Reading an antibody interface on bacterial thioredoxin

The surface in question lies on a bacterial thioredoxin, a small redox protein, and surrounds its Trp-Cys-Gly-Pro-Cys active-site motif. It takes in the helix that runs on from the motif and several neighbouring loops, which mix nonpolar side chains with charged ones. The binder is an antibody Fv, whose heavy and light variable domains are called HC and LC here.

The target sequence is: MAVTTITAANFQQEILAAQGVVLVDFWAAWCGPCQMLSPVVDEIAEEQPQIKVGKVNVDEQRELASQFQIELIPTLVAFKDGAEVGRLVGVHPKESILALVKK

The starting binder is: VH: QVQLVQSGSEVKKPGASVKVSCKASGYNLNLLSISWVRQAPGQGLEWMGWILFVFSMAKYGNNLQGRVTVTTDTSTATAYMEVRSLTSDDTAVYYCARLPDYDLKHRSDVWGQGTLVTVSS VL: DVVMTQSPLSLPVTLGQPASISCRSSQSLDYSEDESLLNWFQQRPGQSPRRLIYKASNRDSGVPDRFSGSGSGTTFTLKISRVEAEDVGIYYCMQMLELPITFGQGTKVEIK

In silico complex, binder last:
Amino acid sequence: MAVTTITAANFQQEILAAQGVVLVDFWAAWCGPCQMLSPVVDEIAEEQPQIKVGKVNVDEQRELASQFQIELIPTLVAFKDGAEVGRLVGVHPKESILALVKK
Amino acid sequence: QVQLVQSGSEVKKPGASVKVSCKASGYNLNLLSISWVRQAPGQGLEWMGWILFVFSMAKYGNNLQGRVTVTTDTSTATAYMEVRSLTSDDTAVYYCARLPDYDLKHRSDVWGQGTLVTVSS
Amino acid sequence: DVVMTQSPLSLPVTLGQPASISCRSSQSLDYSEDESLLNWFQQRPGQSPRRLIYKASNRDSGVPDRFSGSGSGTTFTLKISRVEAEDVGIYYCMQMLELPITFGQGTKVEIK
């Protein structure tokens, strides 16, 4: 499944109104750990078609980052039927990320 | 609260290796990357590489490829930098640093105190 | 590699007078609409470096307001409005947009 770029304009539809599991990666271009995590997130999107994967560039979407209280990046936030069910701060192995979305 | 404390100074002969330690305290290791920066006497700063603590994934600067290895030990929260095949051009102060490449509030960088490595024949 | 070029390399200044340091990059450091990934560091004699300015113009916490940064694209400036004795040291620009991370050569600020 293709990774969706999340913005203030589409987050209601793509995250809050979505049915099922959404995994959202908050990142920035200057963030080295984010660059290391990005391929892992892409693999999840390809390998787990039931998981919708979105990415938020926090420098372009400061209001969204503030709304979700993102202070440290990368942060992965998992949603189920529009409700946040968990988050992971920092770099984590794929298994931990998948466990987050299976709660 | 947060600190990087480095091992003491070293004197080495050409051809030897040196391994500098950098102990981190007050950090969430999942967020921690450590950069290594060196400074030869009277010279500027040279970035040597960095490592992500949890994944132990490292990237290196172009000038030192093949001679530098950066590693971590998560159980002791310690990063290591090893420089092999030392020459007198490697005489420098070696710093470890957390450059805040993960913090949206852009809180201050943290540097170790520096480790002088002297290479003399 | 992104080459960072500072001028001047040596800057003798009279106490209380302004100082200005230029940094030029070999490629644009802009990464978003209004932001450039250019940092300024200070290294006082015998000390580790410390960051003064991030994203070209933002002062780090605890940095006196006599320090200011400006610029975009490939050209950046650090200014000290009134130099104090504690400002003696070497100042570096640094880019983090592309690996490897690179520094300018440094500008040594001295009181004359």

Residues are numbered sequentially along each chain, without an antibody numbering scheme. Nothing here is measured: the structures are computed, and every effect on binding is a judgement drawn from how a model rates the predicted interface. Each step makes one or more replacements in the reference, meaning the best design so far. At first this is the starting binder, which the model cannot place on the target with confidence.

What does HC Asp101Val do in CDR-H3, the third heavy-chain binding loop? It is predicted to destabilize the complex. A negative charge gives way to a branched hydrocarbon, but neither version has a reliable placement, so no particular contact can be blamed. Asp101 stays.

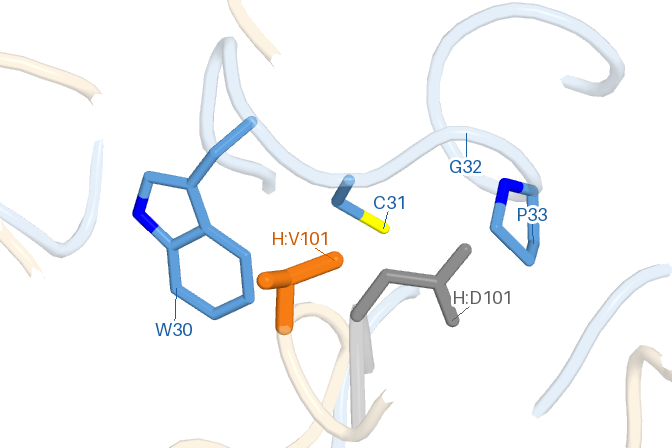
HC Asp101Val near target Trp30, Cys31, Gly32 and Pro33, with the old side chain in gray, the new one in orange and target residues in blue. Here and below, any dashes link polar atoms that lie close in one sampled model; the text goes by what most predictions agree on, which may be fewer bonds.

How does the next residue along respond to HC Tyr102Ile? The modelled interaction gets weaker. Isoleucine keeps some nonpolar bulk while giving up the flat ring and its hydroxyl. The binding arrangement remains uncertain, which leaves the cause open, and the reference keeps its tyrosine.

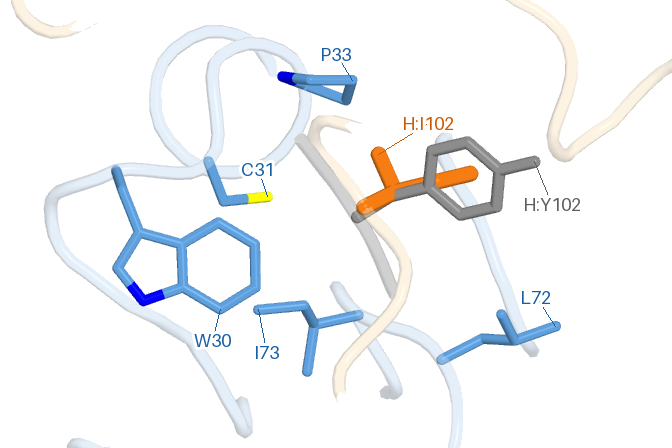
HC Tyr102Ile beside target Trp30, Pro33, Leu72 and Ile73.

What about LC Lys55Arg, in CDR-L2? This replacement is predicted to destabilize the complex. Both residues are positive, although arginine spreads its charge over a broader, planar group. With no dependable structure for either, we cannot tell whether that shape is the reason. Lysine is retained.

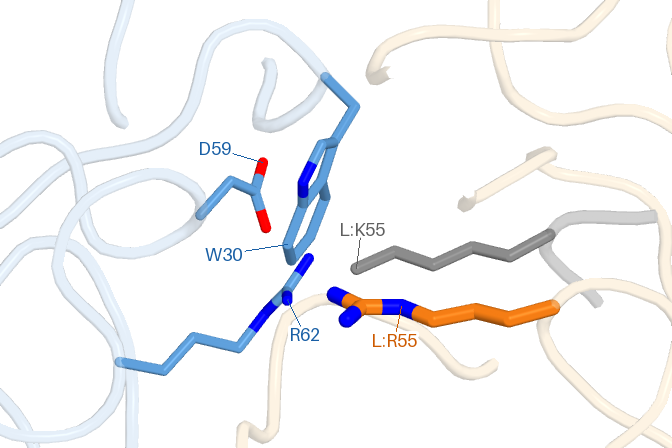
LC Lys55Arg with target Trp30, Asp59 and Arg62.

What follows from LC Leu37Lys, in CDR-L1? Again the modelled interaction weakens. Lysine puts a charge, which is costly to bury, where a nonpolar side chain was, but the model is too unsure of the docking to show whether it is buried. The reference is unchanged.

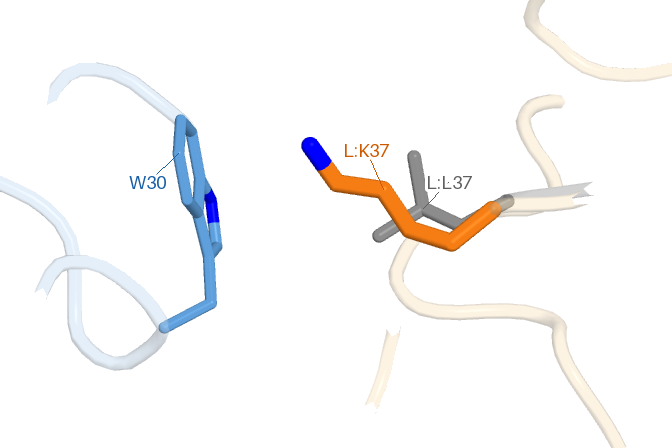
LC Leu37Lys near target Trp30, with the old binder laid onto the new pose.

Back in CDR-H3, what is the effect of HC Lys105Ser? A less stable complex is predicted. The long, positive side chain becomes short and neutral, and the binder still finds no definite position, so contacts offer no explanation. Serine is dropped.

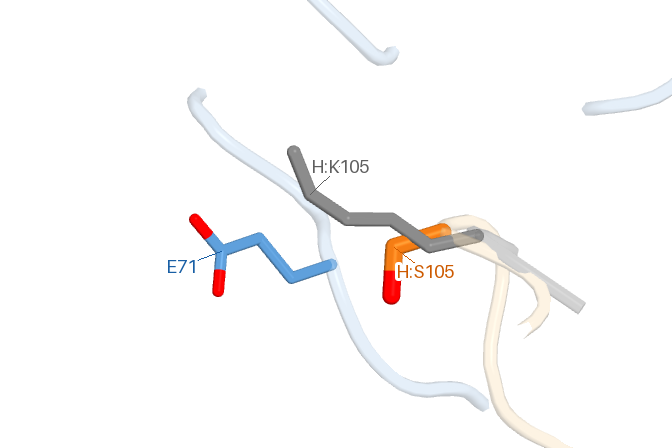
HC Lys105Ser next to target Glu71.

How does CDR-H1 take HC Leu31Asp? The modelled interaction becomes weaker. Aspartate is much harder to pull out of water than leucine, which could matter against a nonpolar surface, though that is a guess while the placement is unresolved. Leu31 remains.

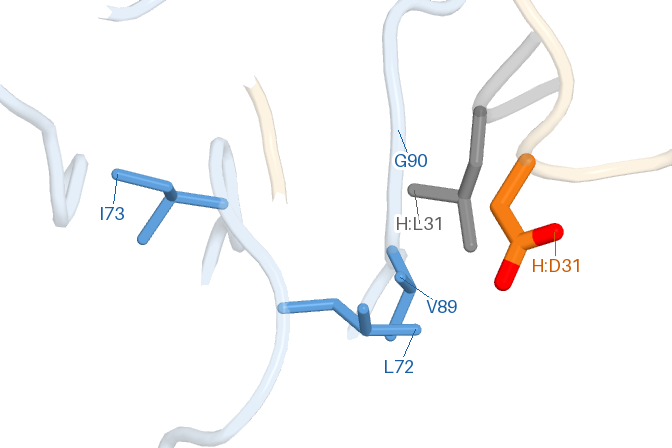
HC Leu31Asp among target Leu72, Ile73, Val89 and Gly90.

What happens when HC Leu104Arg is combined with LC Glu35Arg/Leu37Trp? Together they are predicted to destabilize the complex. The set adds positive charge to CDR-H3, reverses a charge in CDR-L1 and brings a large ring into that same loop. There is no trustworthy structure to separate these effects, and none of the replacements is kept.

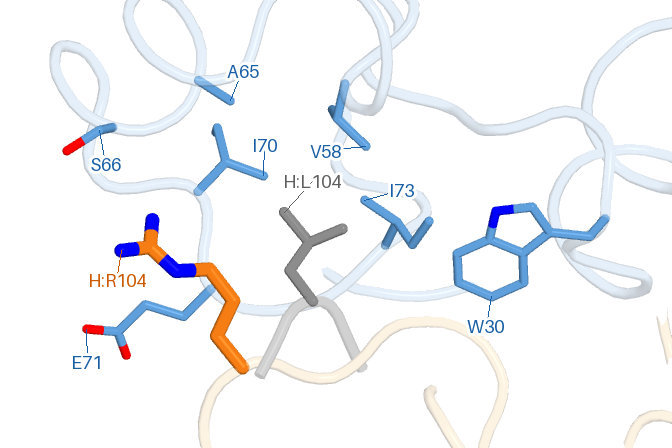
HC Leu104Arg with target Trp30, Val58, Ile70, Glu71 and Ile73.

And HC Lys105Trp, a different residue at an earlier site? The modelled interaction is weaker here too. Small serine and bulky tryptophan both fall behind lysine, which may point to its charge or flexibility more than its size. The docking is still too uncertain to check that idea, and lysine stays.

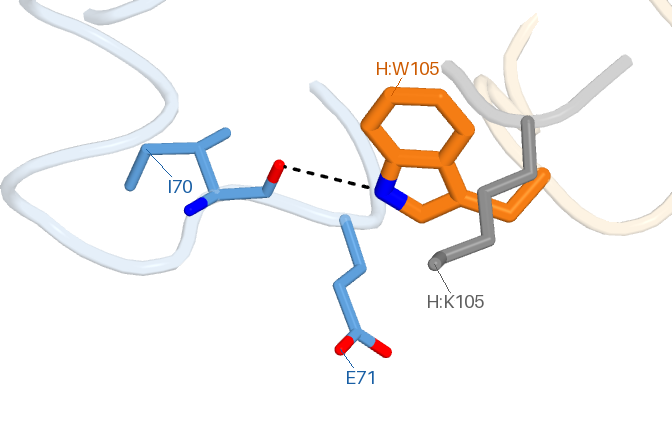
HC Lys105Trp beside target Ile70 and Glu71.

What comes of HC Pro100Asn, near the start of CDR-H3? It is predicted to stabilize the complex by a large margin. The binder now has a confident placement, with Asn100 resting against target Pro33. That contact alone seems too modest to account for the gain. Proline restricts the backbone and lacks an amide hydrogen, so a plausible inference is that removing it lets the loop take a shape that fits the target. This design becomes the reference.

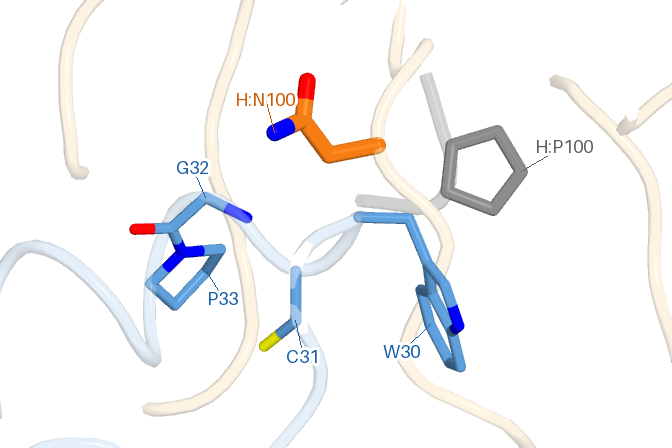
HC Pro100Asn near target Trp30, Cys31, Gly32 and Pro33, with the old binder laid onto the new pose.

In CDR-H2, how does HC Phe55Leu fare? The modelled interaction gets stronger. Phenylalanine lies against target Val91, His92 and Pro93, whereas leucine keeps Val91 and Pro93 and lets go of His92. Touching more residues is evidently no guarantee of a better design. The smaller, nonaromatic side chain may simply sit more comfortably on this nonpolar patch. Leu55 joins Asn100 in the reference.

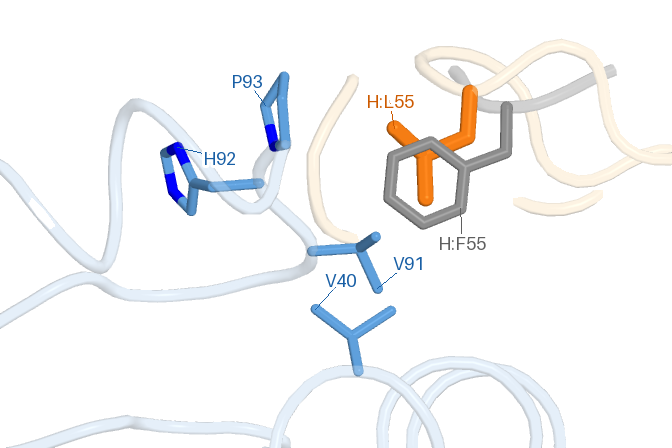
HC Phe55Leu with target Val40, Val91, His92 and Pro93.

What does HC Ser33Val change in CDR-H1? The predicted stability of the complex is about the same. Serine only grazes target Pro33, and valine makes a proper nonpolar contact with it. Meanwhile HC Trp50 loses target Gly32 and HC Asn100 loses Pro33, so the local gain may be cancelled nearby. The reference keeps serine.

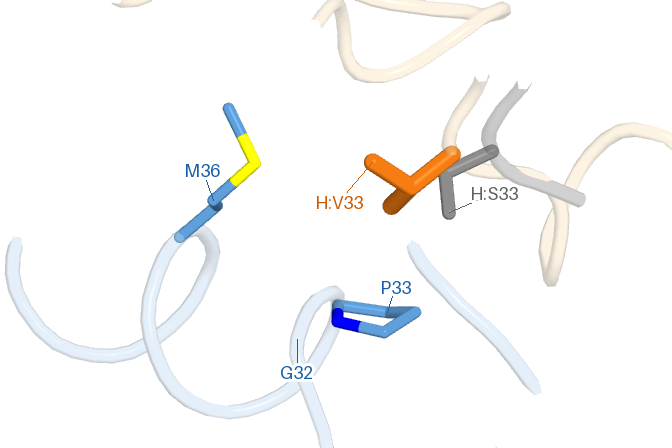
HC Ser33Val facing target Gly32, Pro33 and Met36.

What is the result of HC Leu31Ile/Tyr102Asp together with LC Tyr31Phe? The set is predicted to destabilize the complex severely. HC Leu31 covers target Leu72, Val89 and Gly90, but isoleucine misses Gly90. HC Asp102 preserves the tyrosine's backbone hydrogen bond to target Ile73 while losing its contact with Leu72. The LC ring, now without a hydroxyl, shifts from target Ala29 to Trp30 and Asp59.

The changes spread further. HC Trp50, Lys59 and Lys105 pick up target Pro33, Met36 and Glu71 respectively, while HC Asn30, Asn100 and Asp101 lose Gly90, Pro33 and Trp30. Trading an aromatic ring for a charge beside target Leu72 is a reasonable suspect, but this step cannot assign blame. The whole set is discarded.

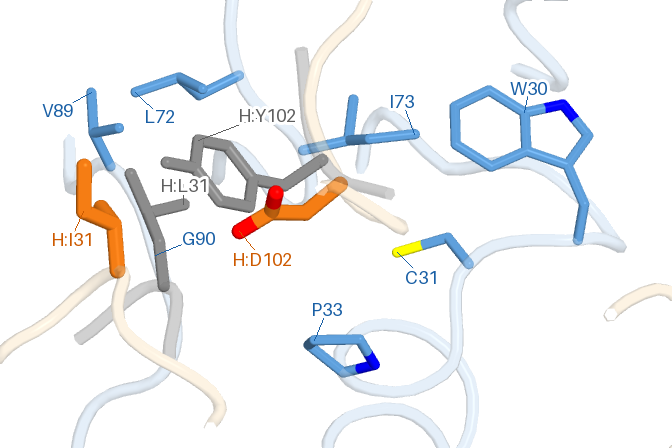
HC Leu31Ile/Tyr102Asp with target Trp30, Pro33, Leu72, Ile73, Val89 and Gly90.

How does LC Ser32Thr, in CDR-L1, compare? The modelled interaction is essentially unchanged. Neither residue holds a lasting contact with the target, so the extra methyl group probably has little to act on. The reference stays as it is.

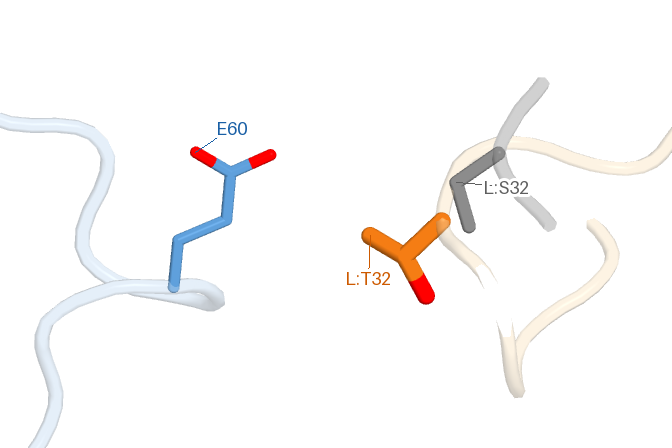
LC Ser32Thr near target Glu60.

What do HC Leu31Ile/Leu55Arg/Met57Leu do as a group? The modelled interaction gets much weaker, and the model can no longer position the binder confidently. In the reference, all these sites meet uncharged surface: Leu31 at target Leu72, Val89 and Gly90, Leu55 at Val91 and Pro93, and Met57 at Met36. Arginine brings a charge to one such patch, and the other replacements alter branching. Ile31 has now appeared in both large setbacks, but never alone, so its part is unknown. Nothing is carried forward.

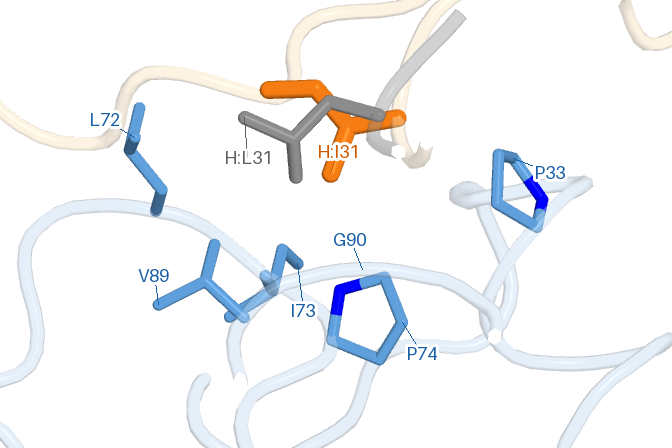
HC Leu31Ile with target Pro33, Leu72, Ile73, Pro74, Val89 and Gly90.

What happens with HC Ser33Val/Leu52Asp plus LC Glu35Val? This combination is predicted to stabilize the complex. HC Val33 now reaches target Gly32, Pro33 and Met36. HC Leu52 lies across Pro33, Met36 and Val91, and the shorter aspartate keeps only Met36. In the LC, Glu35 just brushes target Arg62, while valine settles against Asp59. Elsewhere, HC Trp50 gains target Gln35 and HC Val54 gains Val91 and His92, although HC Leu31 loses Leu72 and HC Asn100 loses Pro33.

Val33 makes no clear difference alone, so the gain appears to need at least one of its companions. Perhaps shortening HC residue 52 makes room for the valine, or removing LC Glu35 eases repulsion near target Asp59. Neither idea is tested separately. The combined design becomes the reference.

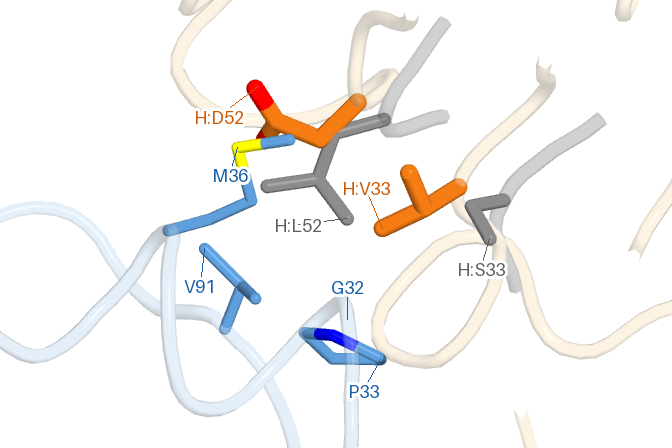
HC Ser33Val/Leu52Asp with target Gly32, Pro33, Met36 and Val91.

Where does LC Tyr31Leu lead? The modelled interaction gets weaker. In this reference the tyrosine lies against target Ala29 and Asp59, and hydrogen-bonds to Asn57 and the backbone of Ala29. Leucine retains only the nonpolar contact with Ala29. This suggests that the site rewards the ring's reach together with a polar tip, and tyrosine is kept.

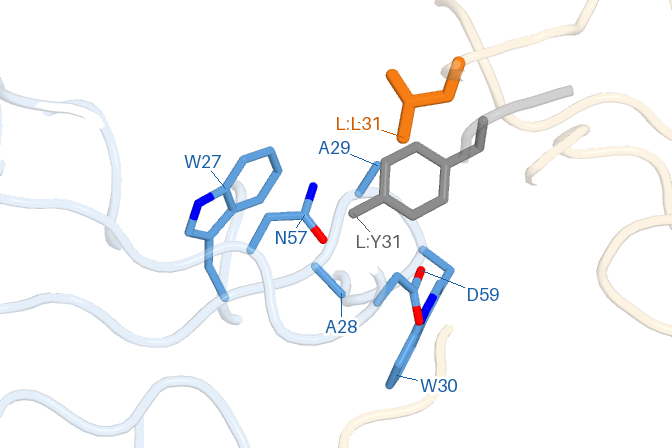
LC Tyr31Leu with target Trp27, Ala29, Trp30, Asn57 and Asp59.

The best design overall therefore carries HC Ser33Val/Leu52Asp/Phe55Leu/Pro100Asn and LC Glu35Val. Its interface is modelled with confidence, and its complex is predicted to be far more stable than that of the starting binder.

Its sequence is: VH: QVQLVQSGSEVKKPGASVKVSCKASGYNLNLLVISWVRQAPGQGLEWMGWIDFVLSMAKYGNNLQGRVTVTTDTSTATAYMEVRSLTSDDTAVYYCARLNDYDLKHRSDVWGQGTLVTVSS VL: DVVMTQSPLSLPVTLGQPASISCRSSQSLDYSEDVSLLNWFQQRPGQSPRRLIYKASNRDSGVPDRFSGSGSGTTFTLKISRVEAEDVGIYYCMQMLELPITFGQGTKVEIK

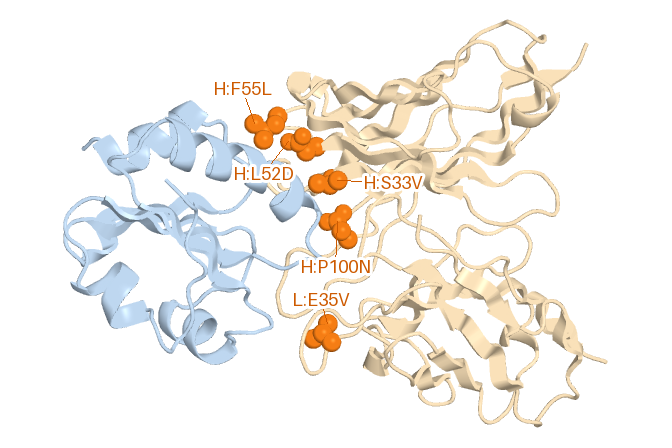
The whole final complex, with the target in pale blue, the binder in pale orange and side chains that differ from the start as orange spheres.

What, then, does this target want? The predictions favor a CDR-H3 with asparagine in place of proline at HC position 100, where it finally rests against target Gly32. From that loop, HC Tyr102 and Leu104 make backbone hydrogen bonds to target Ile73 and Glu71. The tyrosine also covers Leu72, while the leucine nestles among Trp30, Val58, Ile70 and Ile73. Target Trp30 is a hub, met as well by HC Asp101 and His106 and by LC Leu37 and Lys55.

The favored design presents mostly nonpolar side chains to the target's helix and the stretch from Val89 to Pro93. HC Val33, Trp50 and Met57 gather around target Met36, with room for the short Asp52 beside them. HC Leu31 meets Val89 and Gly90, HC Asn30 hydrogen-bonds to the Val91 backbone, and HC Leu55, preferred over phenylalanine, covers Val40, Val91 and Pro93. On the polar side, the model favors a hydrogen-bonding tyrosine at LC position 31, and it pairs LC Lys55 with target Asp59 and LC Asp34 with target Arg62 in salt bridges.

The predictions argue against restoring HC Pro100 or swapping LC Tyr31 for leucine. More tentatively, they discourage charges at HC positions 31, 55, 102 and 104 and at LC position 37, as well as replacing HC Asp101, HC Lys105 or LC Lys55, since that evidence comes from grouped replacements or from designs with no reliable placement.